Q: How can a nanobody grip a site that mixes greasy and small polar side chains with charges of both signs? The target is cytochrome c(L), a periplasmic protein from Pseudomonadota.

Target sequence: MKNTPRTAGVLSLAVLSLAAAAAQAQITFRNVTDGSALDMANAREEGRDTPGVKQFLETGKNPYNSKPACLKQGEDLMLTACSACHGHYAEGKIGPSLTDDYWTYPEGKTDEGLFSIIFGGARAQMGPQYLSLTLDEMLQVMAWVRHIYHGPVEAADWMTDEERKVYKPWSPDQKLEVPDGAVCAP

Starting nanobody: QVQLQESGGGLVQAGSSLRLACAATGSISGILRIGWYRQAPGKQRGMVAIIVGPSIIYYADSVKGRFTISRDNAKNTVYLQMNSLKPEDTATYYCHAEKINFDGSKLGVSEYWGQGTQVTVSS

The two are predicted to dock like this:
């Protein structure tokens, strides 16, 4: 009786690359009226993946604050999309002022909270803006609103300590200078 | 109600230029976005160029450097200057606008489309 040699089959180890996307810690933004989670998948597809938006979603801090090209674009958006209710300098009309120390929703004192109000809306006549503005455009508008703030520095919870040290209340005679070729980026 | 009327399409040879115009009429106050989309046969409609507010401009990557969008506010007209045209630019070009509406309770968005103008680029 002759033993037949077993042919050793080569087992190809298929390396299953589990693309476990290492999820960066993401902030959960909440509707200011009911506390429900806001769903960023509702945002417009354009402008959701910019470096500024990625940084903001990660940190809750608007990297466009104080960036001249972002401020210029934010001003333009404010005039077109927001000023009918808030005024040309966000001084208040049908909607509240955004440039003094009074907030109908105290969350507006932080960038995280102001974004939540804009994206998700608020009570009454402030509907959600995720249909009308991209995430990137919301950050630009927010940066402009912060730029034209003229209230007490103590109420400006969005400012860093360094920003507070040099804070001067905005006035309409201040000129925004945007370097030639500057683009809105962190 | 917004009405959008395109003009300026046609048949041209590769390397040529065309200028499209979109005249907006009606209740045009509150237009946030206005610009151009295109659709080739068998393809999905895609963004070409849009103006947002007074100064923000987006271009599709395939047209950057060749196409320029501009606006004449006195005429309420948006132009698409199309230079260095390629056969791949052959499509129906549609004007599109998004208008901010305030209905007494919240802001919303309405969309408006033109009927389209054909651009054909022969090799």
């Amino acid at each position: 009786m002759k033993n037949t040699p077993r042919t050793a089959g080569v087992l190809s180890l298929a390396v299953l690359s589990l693309a476990a996307a290492a999820a960066q810690a993401q902030i959960t933004f909440r509707n200011v009226t009911d506390g429900s989670a806001l769903d960023m998948a509702n945002a417009r597809e354009e402008g959701r993946d910019t470096p500024g938006v990625k940084q903001f979603l990660e940190t809750g801090k608007n990297p466009y604050n104080s960036k001249p090209a972002c401020l210029k674009q934010g001003e333009d958006l404010m005039l077109t999309a927001c000023s009918a209710c808030h005024g040309h300098y966000a001084e208040g009309k049908i909607g509240p002022s955004l440039t003094d120390d009074y907030w109908t929703y105290p969350e507006g004192k932080t960038d995280e909270g102001l974004f939540s109000i804009i994206f998700g809306g608020a009570r009454a006549q402030m509907g959600p803006q995720y249909l009308s503005l991209t995430l990137d455009e919301m950050l630009q508008v927010m940066a402009w609103v912060r730029h034209i703030y003229h209230g007490p520095v103590e109420a400006a919870d969005w400012m860093t300590d360094e920003e507070r040290k040099v804070y001067k209340p905005w006035s309409p005679d201040q000129k925004l200078e945007v370097p030639d070729g500057a683009v809105c980026a962190p | 109600q917004v009405q959008l009327q395109e003009s300026g399409g046609g048949l041209v040879q590769a390397g040529s230029s065309l200028r499209l115009a979109c005249a907006a009429t009606g209740s045009i106050s509150g237009i946030l976005r206005i610009g151009w989309y295109r659709q080739a046969p068998g393809k999905q409609r895609g963004m070409v160029a849009i103006i947002v507010g007074p100064s923000i401009i987006y271009y599709a990557d395939s047209v950057k450097g060749r196409f320029t969008i501009s606006r004449d506010n006195a005429k309420n007209t948006v132009y698409l200057q199309m230079n260095s045209l390629k056969p791949e630019d052959t499509a129906t070009y549609y004007c599109h606008a998004e208008k901010i509406n305030f209905d007494g309770s919240k802001l919303g968005v309405s969309e408006y489309w033109g009927q389209g103008t054909q651009v054909t680029v022969s090799s």

A: It has to cover nonpolar surface while finding partners for the polar groups it buries. The target offers a helical stretch from Q73 to A81, the helical E137, and loops carrying R44 and A124 to T134. Numbering is sequential along each chain, with no antibody scheme. Every structure and binding outcome here comes from computation, not measurement.

Q: The first trial is S105->H in the nanobody's CDR3, where serine only grazes the target's A124 and Q125. What happens?

A: Predicted affinity stays about level. Histidine grazes the same residues, so its ring seems to find nothing to grip. The swap is not kept.

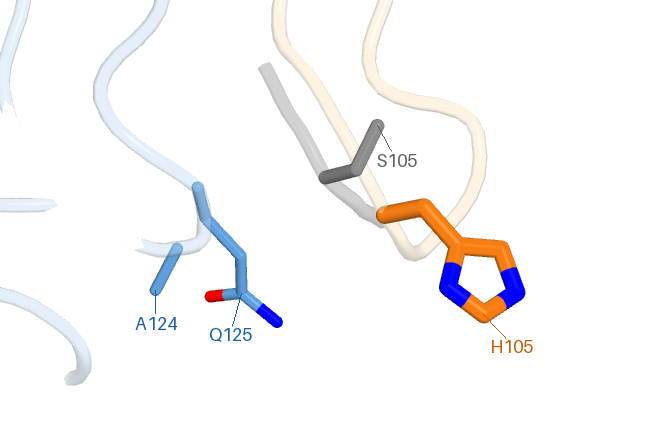
S105->H beside the target's A124 and Q125, with the old side chain gray, the new one orange and target residues blue. In every panel, a dashed line is a polar contact in that particular model; the text follows the consensus of the predictions, so the two can differ.

Q: What about G104->D? This CDR3 glycine's backbone hydrogen-bonds to the target's Q125.

A: There is little change in predicted binding. Aspartate holds no steady contact, and the binder's F102 trades the target's Q125 for A84. The hydrogen bond appears dispensable, and the starting design stays.

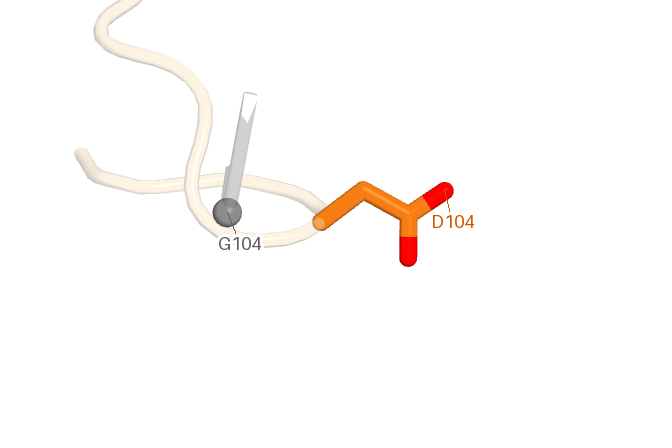
G104->D, with no target residue close enough to draw.

Q: L107 in CDR3 brushes the target's Q125 and Q129. How does L107->G fare?

A: Predicted affinity increases, making this the best design so far. Glycine merely skims G127 and P128, but the binder's I100 now rests on the target's A81, and F102 moves from Q125 to A84. Removing a bulky, little-used side chain may let the loop settle against the helix.

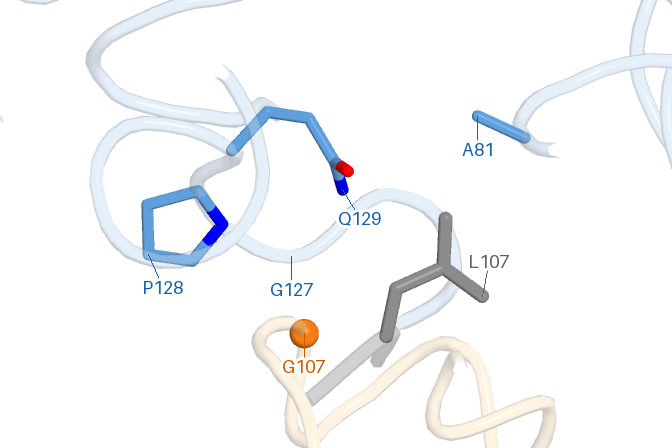
L107->G with the target's A81, G127, P128 and Q129.

Q: R33 in CDR1 forms a salt bridge with the target's E137, hydrogen-bonds to the backbone of S132, and lies against R44 despite their like charges. What does R33->S do?

A: It is predicted to weaken binding greatly, and the variant cannot be placed on the target with confidence. Serine is uncharged and probably too short to reach arginine's partners. Arginine stays.

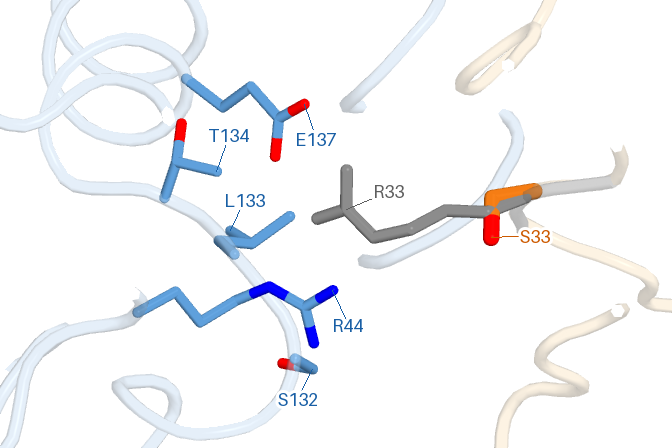
R33->S laid onto the earlier design's pose, with the target's R44, S132 and E137.

Q: And R33->Y, putting a large aromatic among the target's R44, S132 and E137?

A: Predicted affinity decreases sharply, again with no reliable placement, so the swap is dropped. Bulk and a hydroxyl apparently cannot replace a positive group that donates several hydrogen bonds.

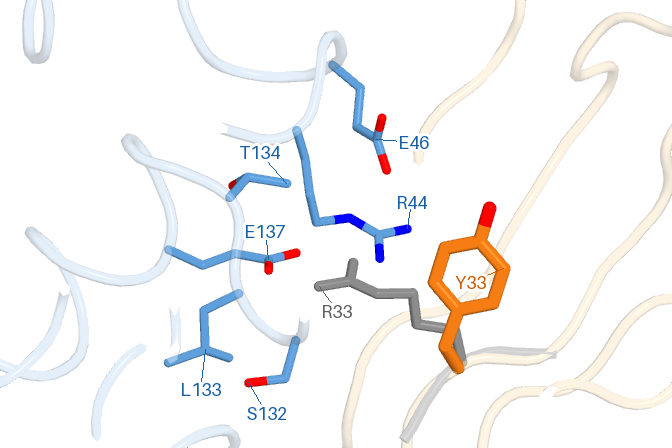
R33->Y overlaid on the earlier pose, near the target's R44, E46, S132 and E137.

Q: In CDR2, P54 rests against the target's D76. What follows from P54->R?

A: The swap is predicted to strengthen binding and joins L107->G in the best design so far. R54 still lies against D76 and adds a backbone hydrogen bond to it. The binder's S55 gains one too, and I56 now touches D76. No salt bridge appears, so the benefit may lie in the backbone: proline lacks an amide hydrogen to donate and restricts the loop's shape.

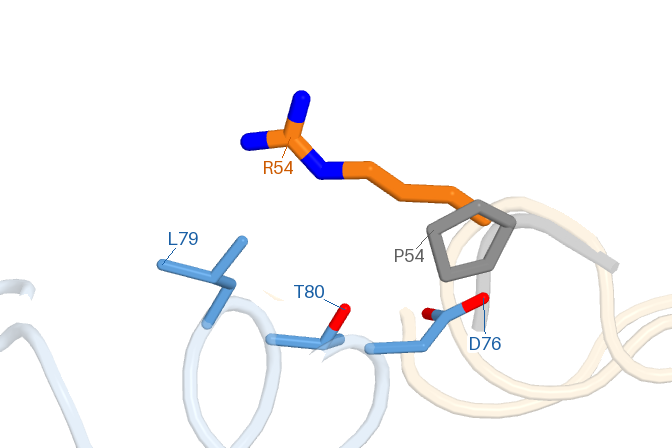
P54->R with the target's D76, L79 and T80.

Q: F102 in CDR3 now sits on the target's A84. Does F102->Y change anything?

A: Predicted affinity hardly moves. Tyrosine keeps A84 and hydrogen-bonds to the backbone of T80, which the binder's I100 also comes to touch. The new bond may only repay the cost of taking a hydroxyl out of water. Phenylalanine remains.

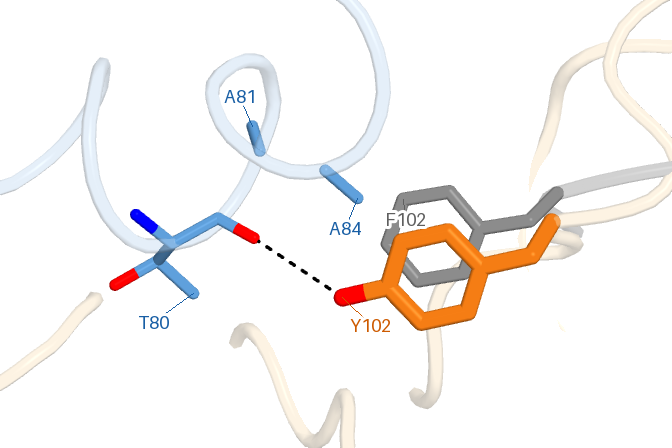
F102->Y with the target's T80, A81 and A84.

Q: E98 in CDR3 makes a salt bridge with the target's R44. What comes of E98->R?

A: A large decrease in predicted affinity, so glutamate stays. R98 presses on S132 and on the like-charged R44. New salt bridges form, from the binder's R98 and R33 to the target's E46 and from the binder's E111 to R44, but R33 loses its contact with R44 and its bond to S132. The likely lesson is that E98 offsets a cluster of positive charge, and that new ion pairs don't make up for disturbing it.

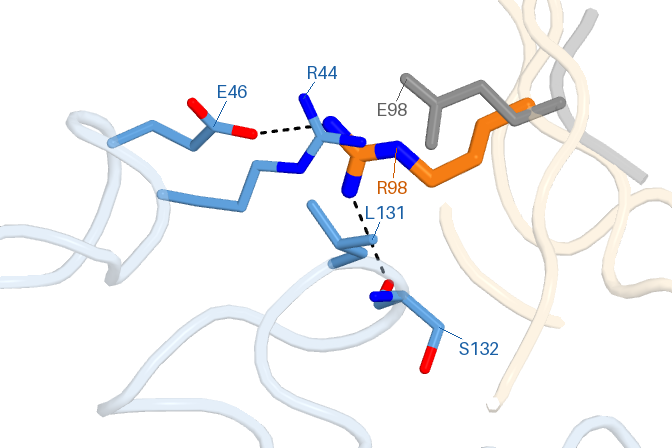
E98->R with the target's R44, E46, L131 and S132.

Q: V52 in CDR2 makes only glancing contact with the target's D76, L77 and E137. How about V52->K?

A: Predicted affinity decreases, and the swap is set aside. Lysine forms a salt bridge with E137, but the binder's Y58 loses its hydrogen bond to that glutamate, and R33 no longer packs against the target's R44. Lysine seems to compete for a carboxylate that is already well served.

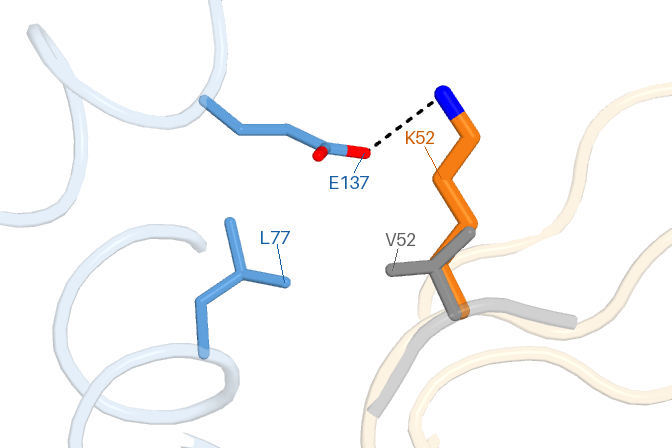
V52->K with the target's L77 and E137.

Q: L32 in CDR1 currently leans on the target's T80 and S132. What is the result of L32->F?

A: Phenylalanine is predicted to strengthen binding and is carried into the best design so far. Its ring contacts L77, T80, A81 and L133. The binder's R54 also gains T80, I100 gains S132, and F102 gains A81. The broader side chain probably fills a largely nonpolar hollow between helix and loop more completely.

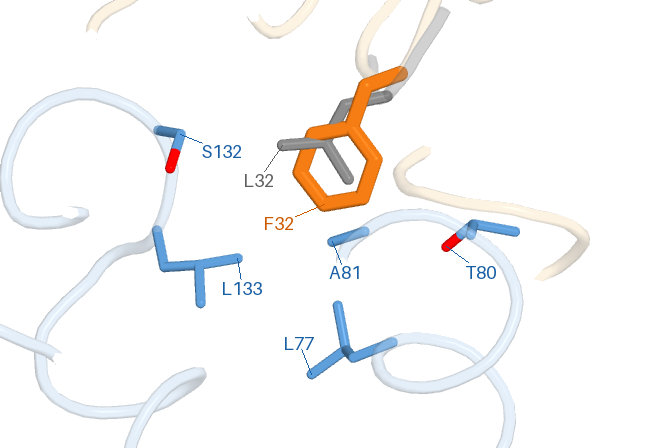
L32->F with the target's L77, T80, A81, S132 and L133.

Q: G53 in CDR2 lightly touches the target's D76 and T80. What does G53->H bring?

A: Predicted affinity decreases steeply, and no trustworthy pose emerges. There may be no room for a ring against the helix, or the turn may need glycine's backbone freedom. Glycine is retained.

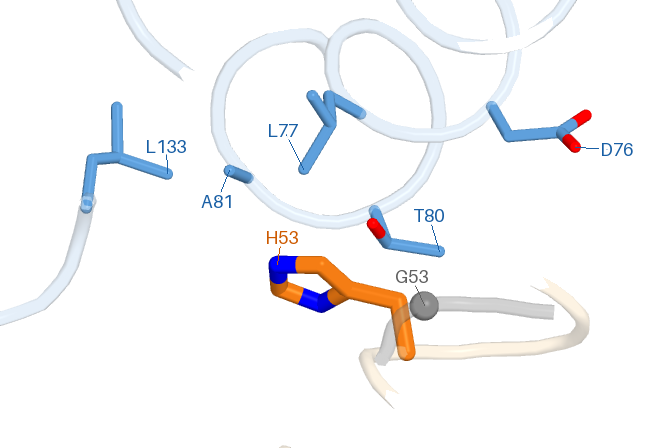
G53->H with the target's D76, L77, T80, A81 and L133.

Q: In the current design, G104 just skims the target's Q125 and G127. How does G104->D do here?

A: Predicted binding is again about the same. Aspartate only brushes G127, suggesting that this position lies at the fringe of the interface. The swap is not adopted.

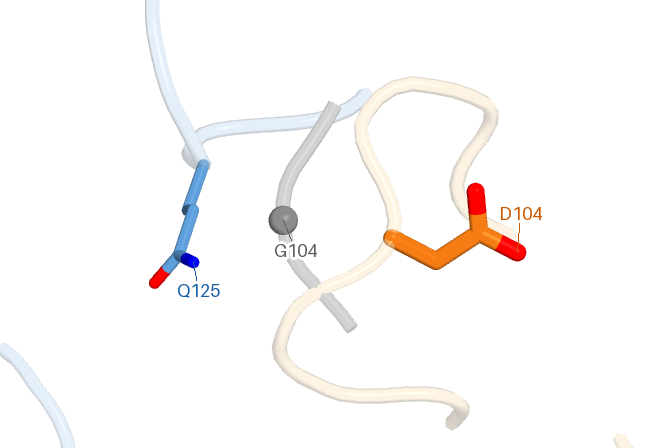
G104->D with the target's Q125.

Q: The binder's F32 sits among the target's L77, T80, A81 and L133. What about F32->K?

A: Lysine is predicted to weaken binding markedly, so phenylalanine stays. K32 keeps T80 and hydrogen-bonds to the backbone of S132, but gives up L77, A81 and L133. The contacts that R54, I100 and F102 gained alongside the ring vanish too. A slender, charged side chain is presumably a poor filler for this hollow.

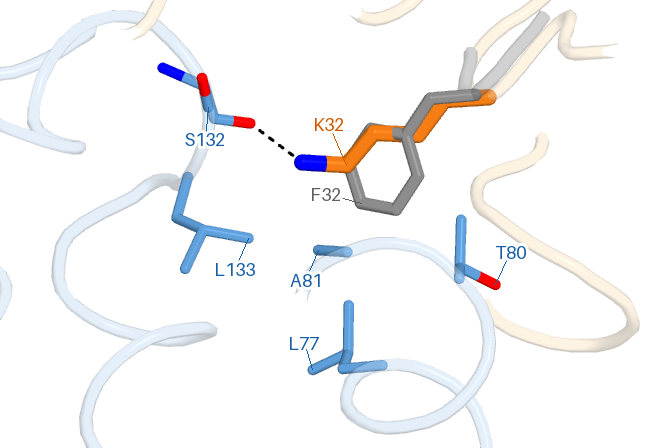
F32->K with the target's L77, T80, A81, S132 and L133.

Q: S55 in CDR2 hydrogen-bonds to the target's D76 through both backbone and side chain. What happens with S55->A?

A: Predicted affinity is essentially unchanged. Alanine keeps the backbone bond, so the hydroxyl appears to add little. Serine stays in place.

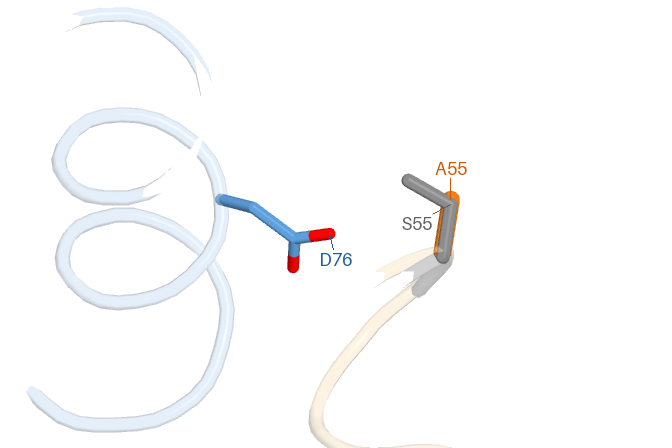
S55->A with the target's D76.

Q: The binder's R33 still engages the target's R44, S132 and E137. How does R33->Y fare with F32 and R54 present?

A: Once more it is predicted to weaken binding severely, leaving the pose uncertain, and it is discarded. The gains elsewhere do not seem to make arginine's interactions expendable.

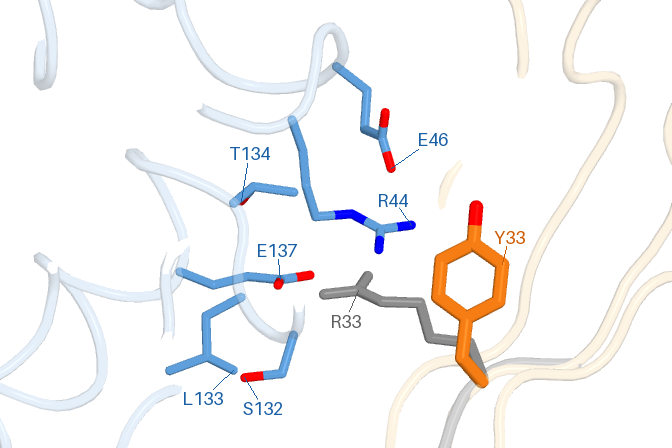
R33->Y superimposed on the earlier design's pose, with the target's R44, E46, S132 and E137.

Q: Which design is best overall?

A: The one combining L107->G, P54->R and L32->F. Its predicted affinity is far above that of the start, and its interface is modelled with confidence.

Final nanobody: QVQLQESGGGLVQAGSSLRLACAATGSISGIFRIGWYRQAPGKQRGMVAIIVGRSIIYYADSVKGRFTISRDNAKNTVYLQMNSLKPEDTATYYCHAEKINFDGSKGGVSEYWGQGTQVTVSS

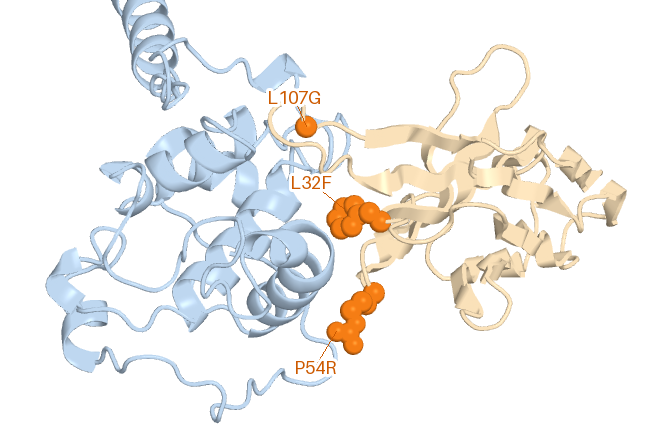
The whole final complex, with the target pale blue, the binder pale orange and side chains that differ from the start as orange spheres.

Q: What does this target want from a binder?

A: The predictions favor a large aromatic at binder position 32, against the target's L77, T80, A81 and L133, with the binder's nonpolar I56, I100 and F102 covering nearby surface. They favor arginine at 33, reaching the target's E137 and the backbone of S132, and glutamate at 98, paired with the target's R44. In CDR2 they favor glycine at 53, arginine over proline at 54, and backbone hydrogen bonds from 54 and 55 to the target's D76. Glycine at 107 appears to help CDR3 fit, while the swaps tried at 55, 102, 104 and 105 make little difference.

They argue against replacing R33 with serine or tyrosine, putting a ring at 53, or adding positive charge at 32, 52 or 98. In these models, a new salt bridge or hydrogen bond is a poor trade when it displaces the packing and polar contacts already in place.